Biochemist: The target is a helix-turn-helix domain-containing protein from Nocardia: MFPINTATAEVVRDAIARTELTAASVAKGAHITPSAWQRRMRGQTAFTMNELSRIAAVIGVRIGRLIDLITEKLR

The starting design is a 74-residue minibinder: MSRRLYFALLTKKDGKYTAKIFDKDGNDVTSDLTVEVVKDDEDNSVTVYANGEATRAYDDGSKKTYVPLILVDD

Backbone model:
């Protein structure tokens, strides 16, 4: 179990839920394959910073906002 | 004891992995930490250990991979 991977996945899931976008459309726009997305969301492997940057761009938030939210989960 | 967000830069060169650890401000803090990198060929993953904490990244063949890492401050 990798708590950082789980926290990151929760932040991404929550951020998408605040939009009208689906997880599948965000993954596609971020150039993340469905199998890679599944591994990320299950906390098995870490989203890379490049992946997080592309996700942020797709959903329309700054990557710093995602970083702040991850930091809050780790408290 | 508090958890803080850091970042691990994994570099692949000549089939070997090294890692550098950065704080949120972009400072290289690797020399302050005990860092280990372990490759798991069965599931094609690389795990970075720093002061007993770990982050696990998928090895997609990239020469550089940047991933988040938790460290616990005293």
């Amino acid at each position: 179990m990798f708590p950082i991977n789980t926290a990151t996945a929760e932040v991404v899931r929550d951020a998408i839920a605040r939009t009208e976008l689906t997880a599948a459309s965000v993954a596609k726009g971020a150039h993340i394959t469905p199998s890679a997305w599944q591994r990320r969301m299950r906390g098995q492997t870490a989203f890379t910073m490049n992946e997080l940057s592309r996700i942020a761009a797709v959903i329309g938030v700054r990557i710093g906002r995602l970083i702040d939210l991850i930091t809050e989960k780790l408290r | 004891m508090s958890r803080r967000l850091y970042f691990a830069l994994l570099t692949k060169k000549d089939g070997k992995y090294t890692a550098k650890i950065f704080d949120k401000d972009g400072n290289d803090v690797t020399s302050d930490l005990t860092v280990e990198v372990v490759k798991d060929d069965e599931d094609n993953s690389v795990t970075v250990y720093a002061n007993g904490e770990a982050t696990r990244a998928y090895d997609d063949g990239s020469k550089k991979t940047y991933v988040p890492l938790i460290l616990v401050d005293d």

Where do they meet?

Structural biologist: Binder strands 1, 4, 5 and 6 face the target. Its site includes Phe2 and Ile4 near the N-terminus, a loop from Gln44 to Thr48, and the helical residues Arg39, Met49, Ile67, Ile70 and Leu74. All structures and outcomes here are computed, so experiments might show something different. Each variant is compared with the reference, the best design so far.

Biochemist: What does A54G do?

Structural biologist: Ala54, on strand 5, rests against target Phe2. The substitution is predicted to improve binding and is kept. Glycine only grazes target Phe2 and Ile4, but binder Tyr49 now reaches Phe2, so removing the methyl may let the aromatic rings meet.

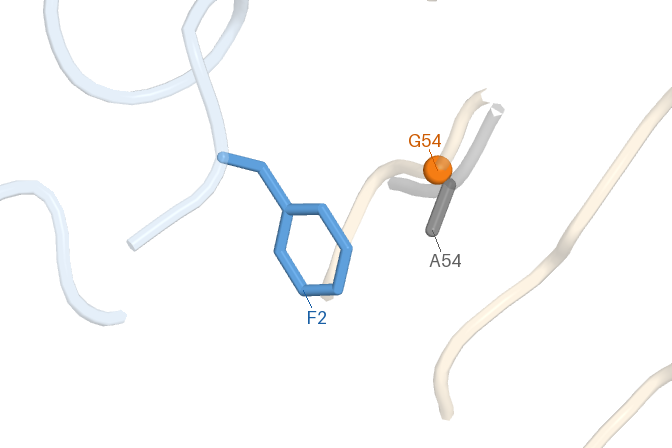
A54G beside target Phe2, with the old side chain gray, the new one orange and target residues blue. Each close-up shows one of several predicted models, with close polar atoms joined by dashes; a bond that most other predictions lack is treated as absent in the text.

Biochemist: And V67A?

Structural biologist: Val67, on strand 6, lies against target Ala46 and Thr48. Predicted affinity falls sharply, so valine stays. The variant cannot be placed reliably, perhaps because alanine covers too little of the loop.

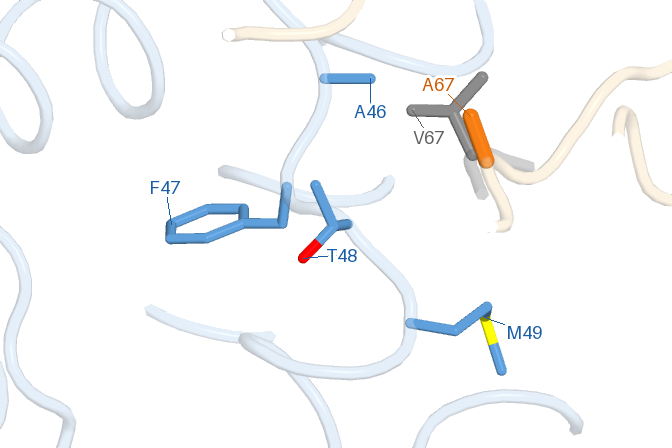
V67A with target Ala46, Phe47, Thr48 and Met49.

Biochemist: What about L5I?

Structural biologist: Leu5, on strand 1, touches target Ile67. This variant is superior by the score and becomes the reference. Ile5 keeps that contact, while binder Thr55 gains a hydrogen bond to target Asn5 and binder Ile70 leaves target Pro3. The different branching may subtly reseat the binder.

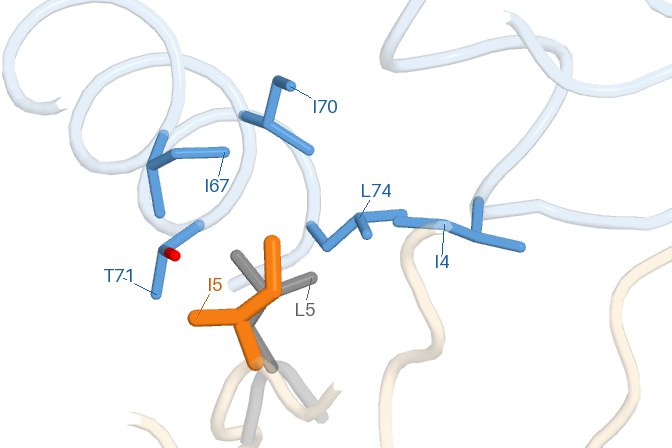
L5I among target Ile4, Ile67, Ile70, Thr71 and Leu74.

Biochemist: How does R3I fare?

Structural biologist: Arg3, on strand 1, lies against target Leu74 and hydrogen-bonds to its backbone. The substitution is computed to be unfavorable and is dropped. Isoleucine still touches Leu74 but cannot make that bond, which may contribute. Binder Ile5 also shifts from target Ile67 to Ile4, Ile70 and Thr71.

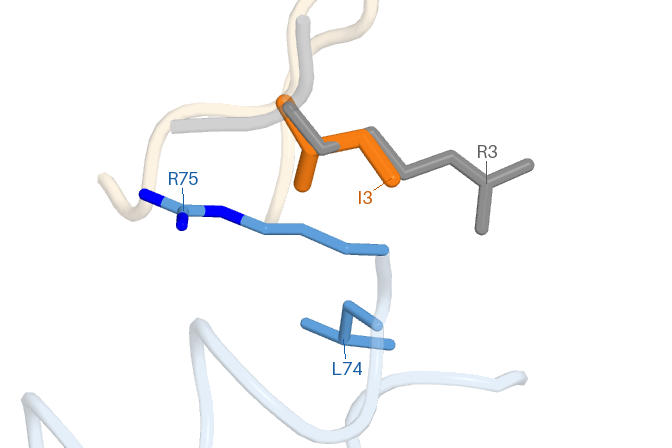
R3I near target Leu74 and Arg75.

Biochemist: What happens with R56Q?

Structural biologist: Arg56, on strand 5, contacts target Phe2, and its backbone hydrogen-bonds to target Asn5 and the Ala46 backbone. The modelled interface deteriorates greatly, so arginine remains. No dependable arrangement emerges. Glutamine has the same backbone, which suggests the arginine side chain helps hold this strand in position.

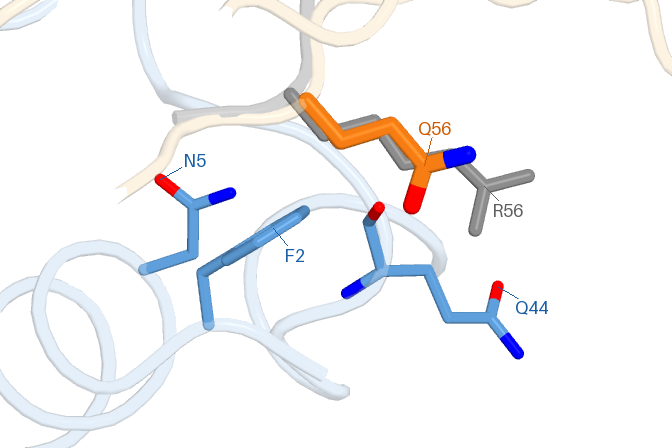
R56Q with target Phe2, Asn5 and Gln44.

Biochemist: And G54M, R56K and L69F together?

Structural biologist: Gly54 skims target Phe2 and Ile4, Arg56 engages Phe2, Asn5 and Ala46, and Leu69, on strand 6, brushes Ile4. The combination is far inferior by the score and is discarded. Its placement is uncertain, and no single substitution can be blamed.

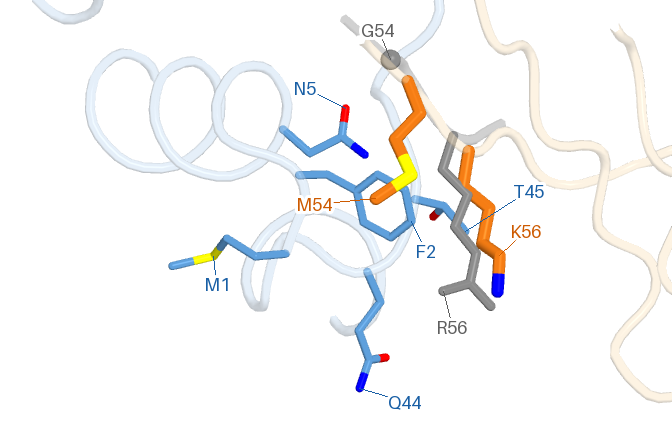
R56K and G54M near target Met1, Phe2, Asn5, Gln44 and Thr45.

Biochemist: What about R56V?

Structural biologist: This replaces the same arginine, beside target Phe2, Asn5 and Ala46. It is predicted to impair binding severely, and the reference stands. Valine keeps the Phe2 contact and the Ala46 bond and adds target Thr45, while binder Thr65 meets target Thr48. The Asn5 bond disappears, however, so a short, branched side chain may seat the strand less well.

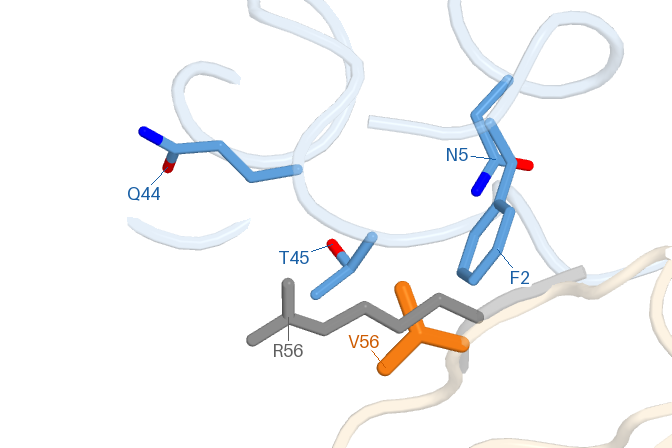
R56V beside target Phe2, Asn5, Gln44 and Thr45.

Biochemist: And R56Y?

Structural biologist: An aromatic ring takes over from the arginine lying against target Phe2. Predicted affinity drops steeply, and arginine is retained. The variant has no trustworthy position, which suggests that bulk alone cannot replace arginine's flexible chain and charged tip.

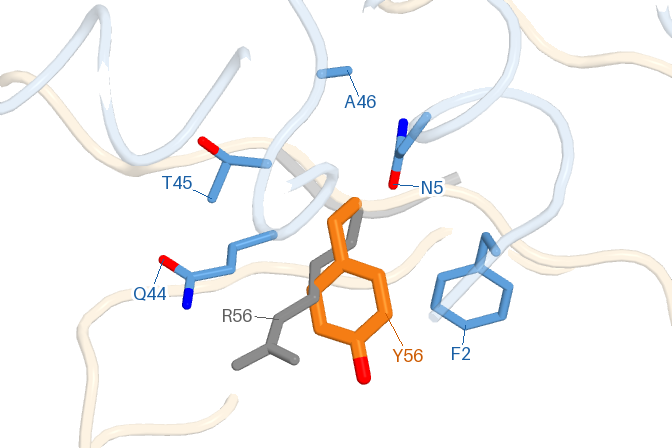
R56Y laid onto the earlier design's pose, with target Phe2, Asn5 and Gln44 to Ala46.

Biochemist: What does P68R do?

Structural biologist: Pro68, on strand 6, nestles against target Ile4 and Met49. The change is computed to be highly unfavorable, so proline stays. The resulting contacts are uncertain, but a long, charged side chain probably suits this hydrophobic spot poorly.

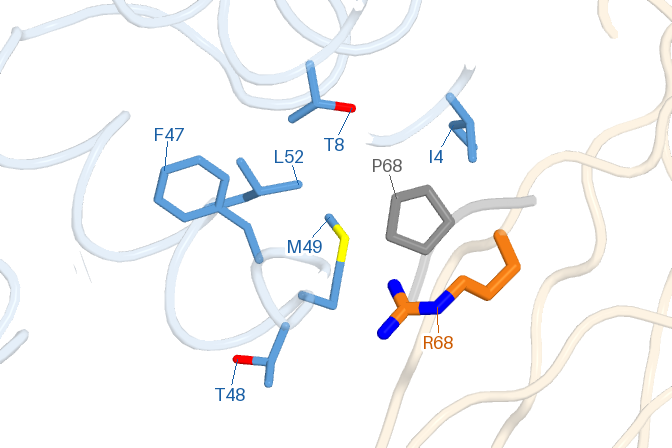
P68R among target Ile4, Thr8, Phe47, Thr48, Met49 and Leu52.

Biochemist: How about G54N?

Structural biologist: Gly54 makes only glancing contact with target Phe2 and Ile4. By the score, asparagine is far inferior, and it is rejected. No reliable complex is predicted. Since glycine also outranks alanine, there may be little room here.

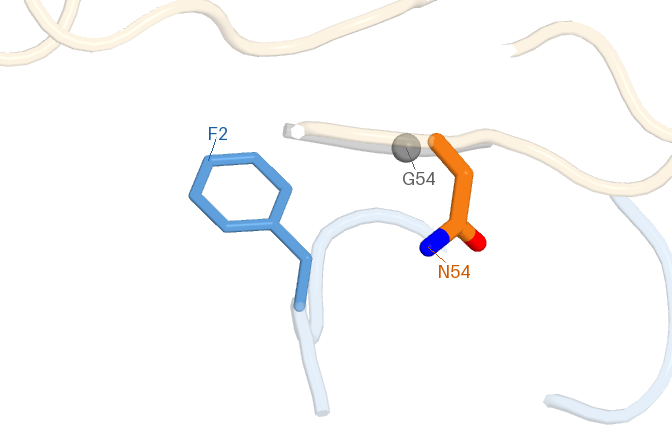
G54N next to target Phe2.

Biochemist: And its neighbor, T55Y?

Structural biologist: Thr55, on strand 5, hydrogen-bonds to target Asn5. Tyrosine is predicted to impair binding greatly and is not adopted. The binding geometry is unresolved; plausibly the large ring cannot put its hydroxyl where threonine does.

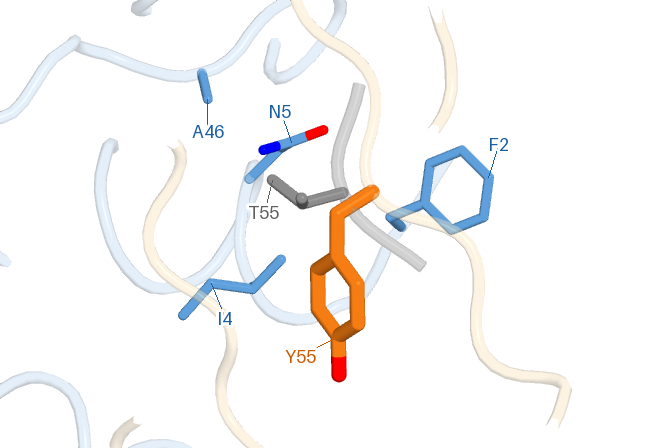
T55Y superimposed on the earlier design's pose, with target Phe2, Ile4, Asn5 and Ala46.

Biochemist: What happens with Y58D?

Structural biologist: Tyr58, on strand 5, leans on target Arg39 and Thr45. Predicted affinity rises sharply, making this the reference. Aspartate keeps the Thr45 contact and forms salt bridges with target Arg39 and Arg40. A carboxylate probably complements this positive patch better than a neutral ring.

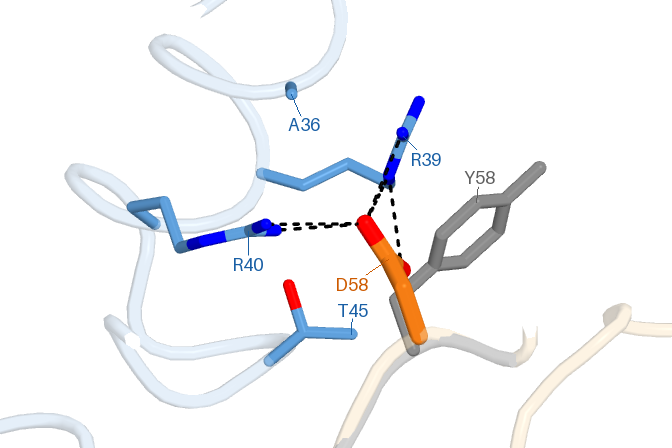
Y58D with target Ala36, Arg39, Arg40 and Thr45.

Biochemist: What about F7I, S45T and I70A together?

Structural biologist: Phe7, on strand 1, contacts target Met49, and Ser45, on strand 4, has no steady partner. Binder Ile70, on strand 6, touches target Ile4 and Leu74. The set is computed to be favorable, and all three carry forward. Ile7 keeps Met49, binder Thr45 just brushes target Thr45, and Ala70 keeps Ile4 but loses Leu74. These contacts neither explain the gain nor single out a substitution.

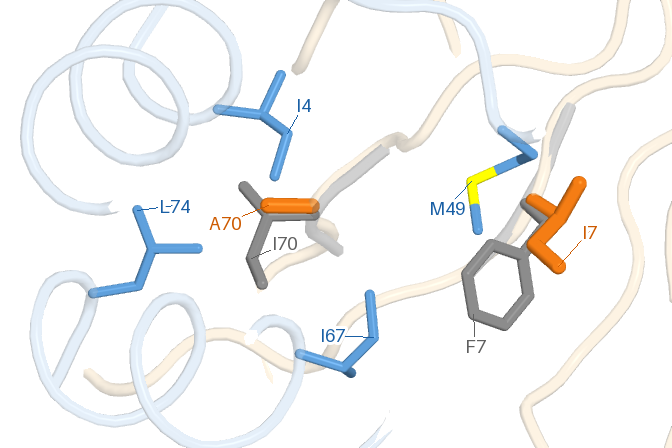
I70A and F7I near target Ile4, Met49, Ile67 and Leu74.

Biochemist: And I5T?

Structural biologist: In the current reference, Ile5 touches target Ile4, Ile70 and Thr71. Predicted affinity is essentially unchanged, so isoleucine stays. Threonine contacts target Ile67 and hydrogen-bonds to Thr71, perhaps offsetting the lost hydrophobic contact.

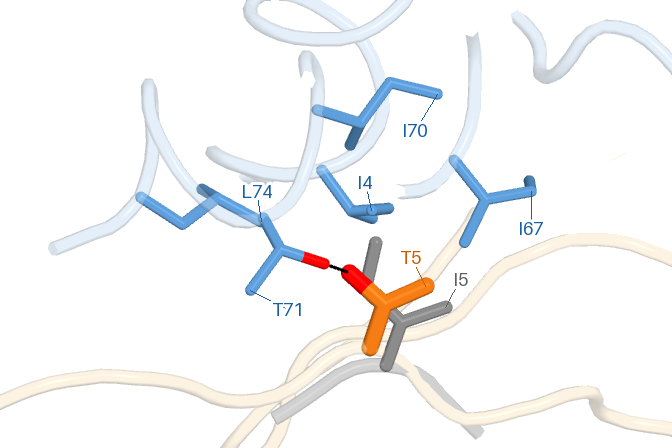
I5T among target Ile4, Ile67, Ile70, Thr71 and Leu74.

Biochemist: How does R3L fare?

Structural biologist: Arg3 now rests on target Leu74 without the earlier hydrogen bond. With leucine the modelled interface deteriorates badly, and the reference holds. Leucine touches Leu74 too, so the contacts do not explain it. Together with R3I, this suggests arginine's charge or reach matters.

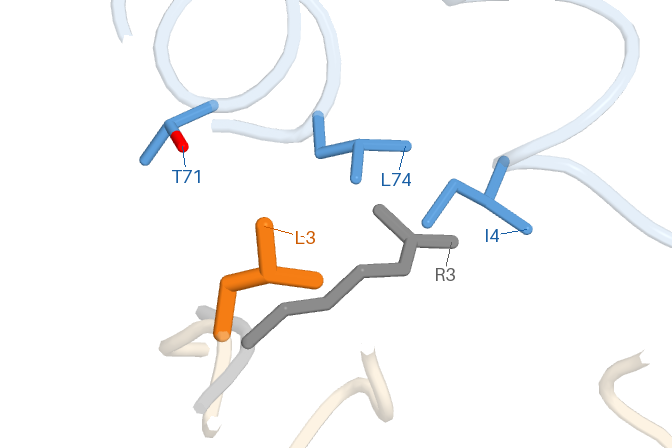
R3L with the old binder laid onto the new pose, near target Ile4, Thr71 and Leu74.

Biochemist: And R3A, G54I and R56W together?

Structural biologist: Arg3 meets target Leu74, Gly54 skims Phe2 and Ile4, and Arg56 engages Phe2, Asn5 and Ala46. The trio is computed to be strongly unfavorable and is dropped. It cannot be positioned with confidence. All three positions are sensitive to other single substitutions, but their shares here cannot be separated.

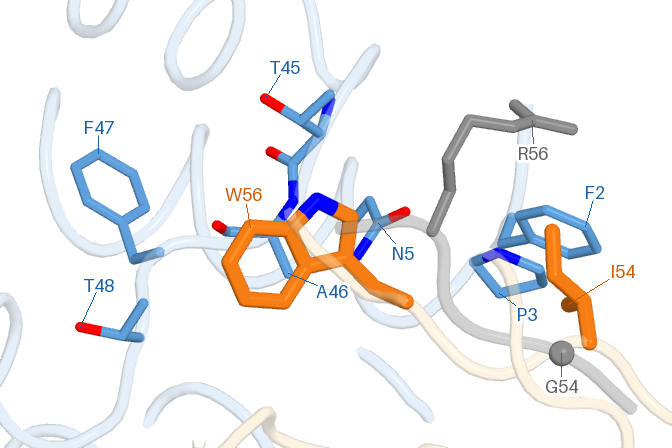
R56W and G54I laid onto the earlier design's pose, with target Phe2, Pro3, Asn5 and Thr45 to Thr48.

Biochemist: Which design is best overall?

Structural biologist: The one carrying L5I, F7I, S45T, A54G, Y58D and I70A. It is far superior to the start by the score, with a confidently predicted interface: MSRRIYIALLTKKDGKYTAKIFDKDGNDVTSDLTVEVVKDDEDNTVTVYANGEGTRADDDGSKKTYVPLALVDD

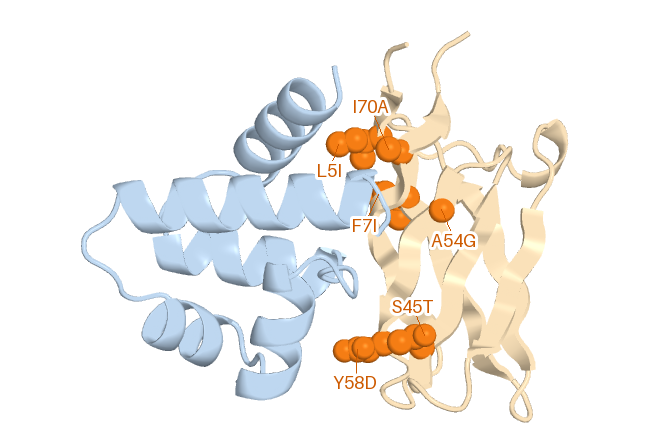
The final complex, with the target pale blue, the binder pale orange and side chains that differ from the start as orange spheres.

Biochemist: So what does this target want from a binder?

Structural biologist: The predictions favor an acidic side chain at binder position 58, facing target Arg39 and Arg40. Around target Phe2 and Asn5, they favor glycine at 54, a small hydrogen-bonding threonine at 55 and arginine at 56, with binder Thr47 and Tyr49 also against Phe2.

On strand 6, they favor compact nonpolar residues: Val67 against target Ala46 and Thr48, and Pro68 against target Ile4 and Met49. Beside them, binder Tyr66 pairs its backbone with that of Met49. On strand 1, they favor arginine at 3, isoleucine or threonine at 5, and a hydrophobic contact with Met49 from position 7.

They disfavor replacing Arg56, making position 3 aliphatic, adding a side chain at 54, putting a large ring at 55, shrinking Val67 or placing arginine at 68.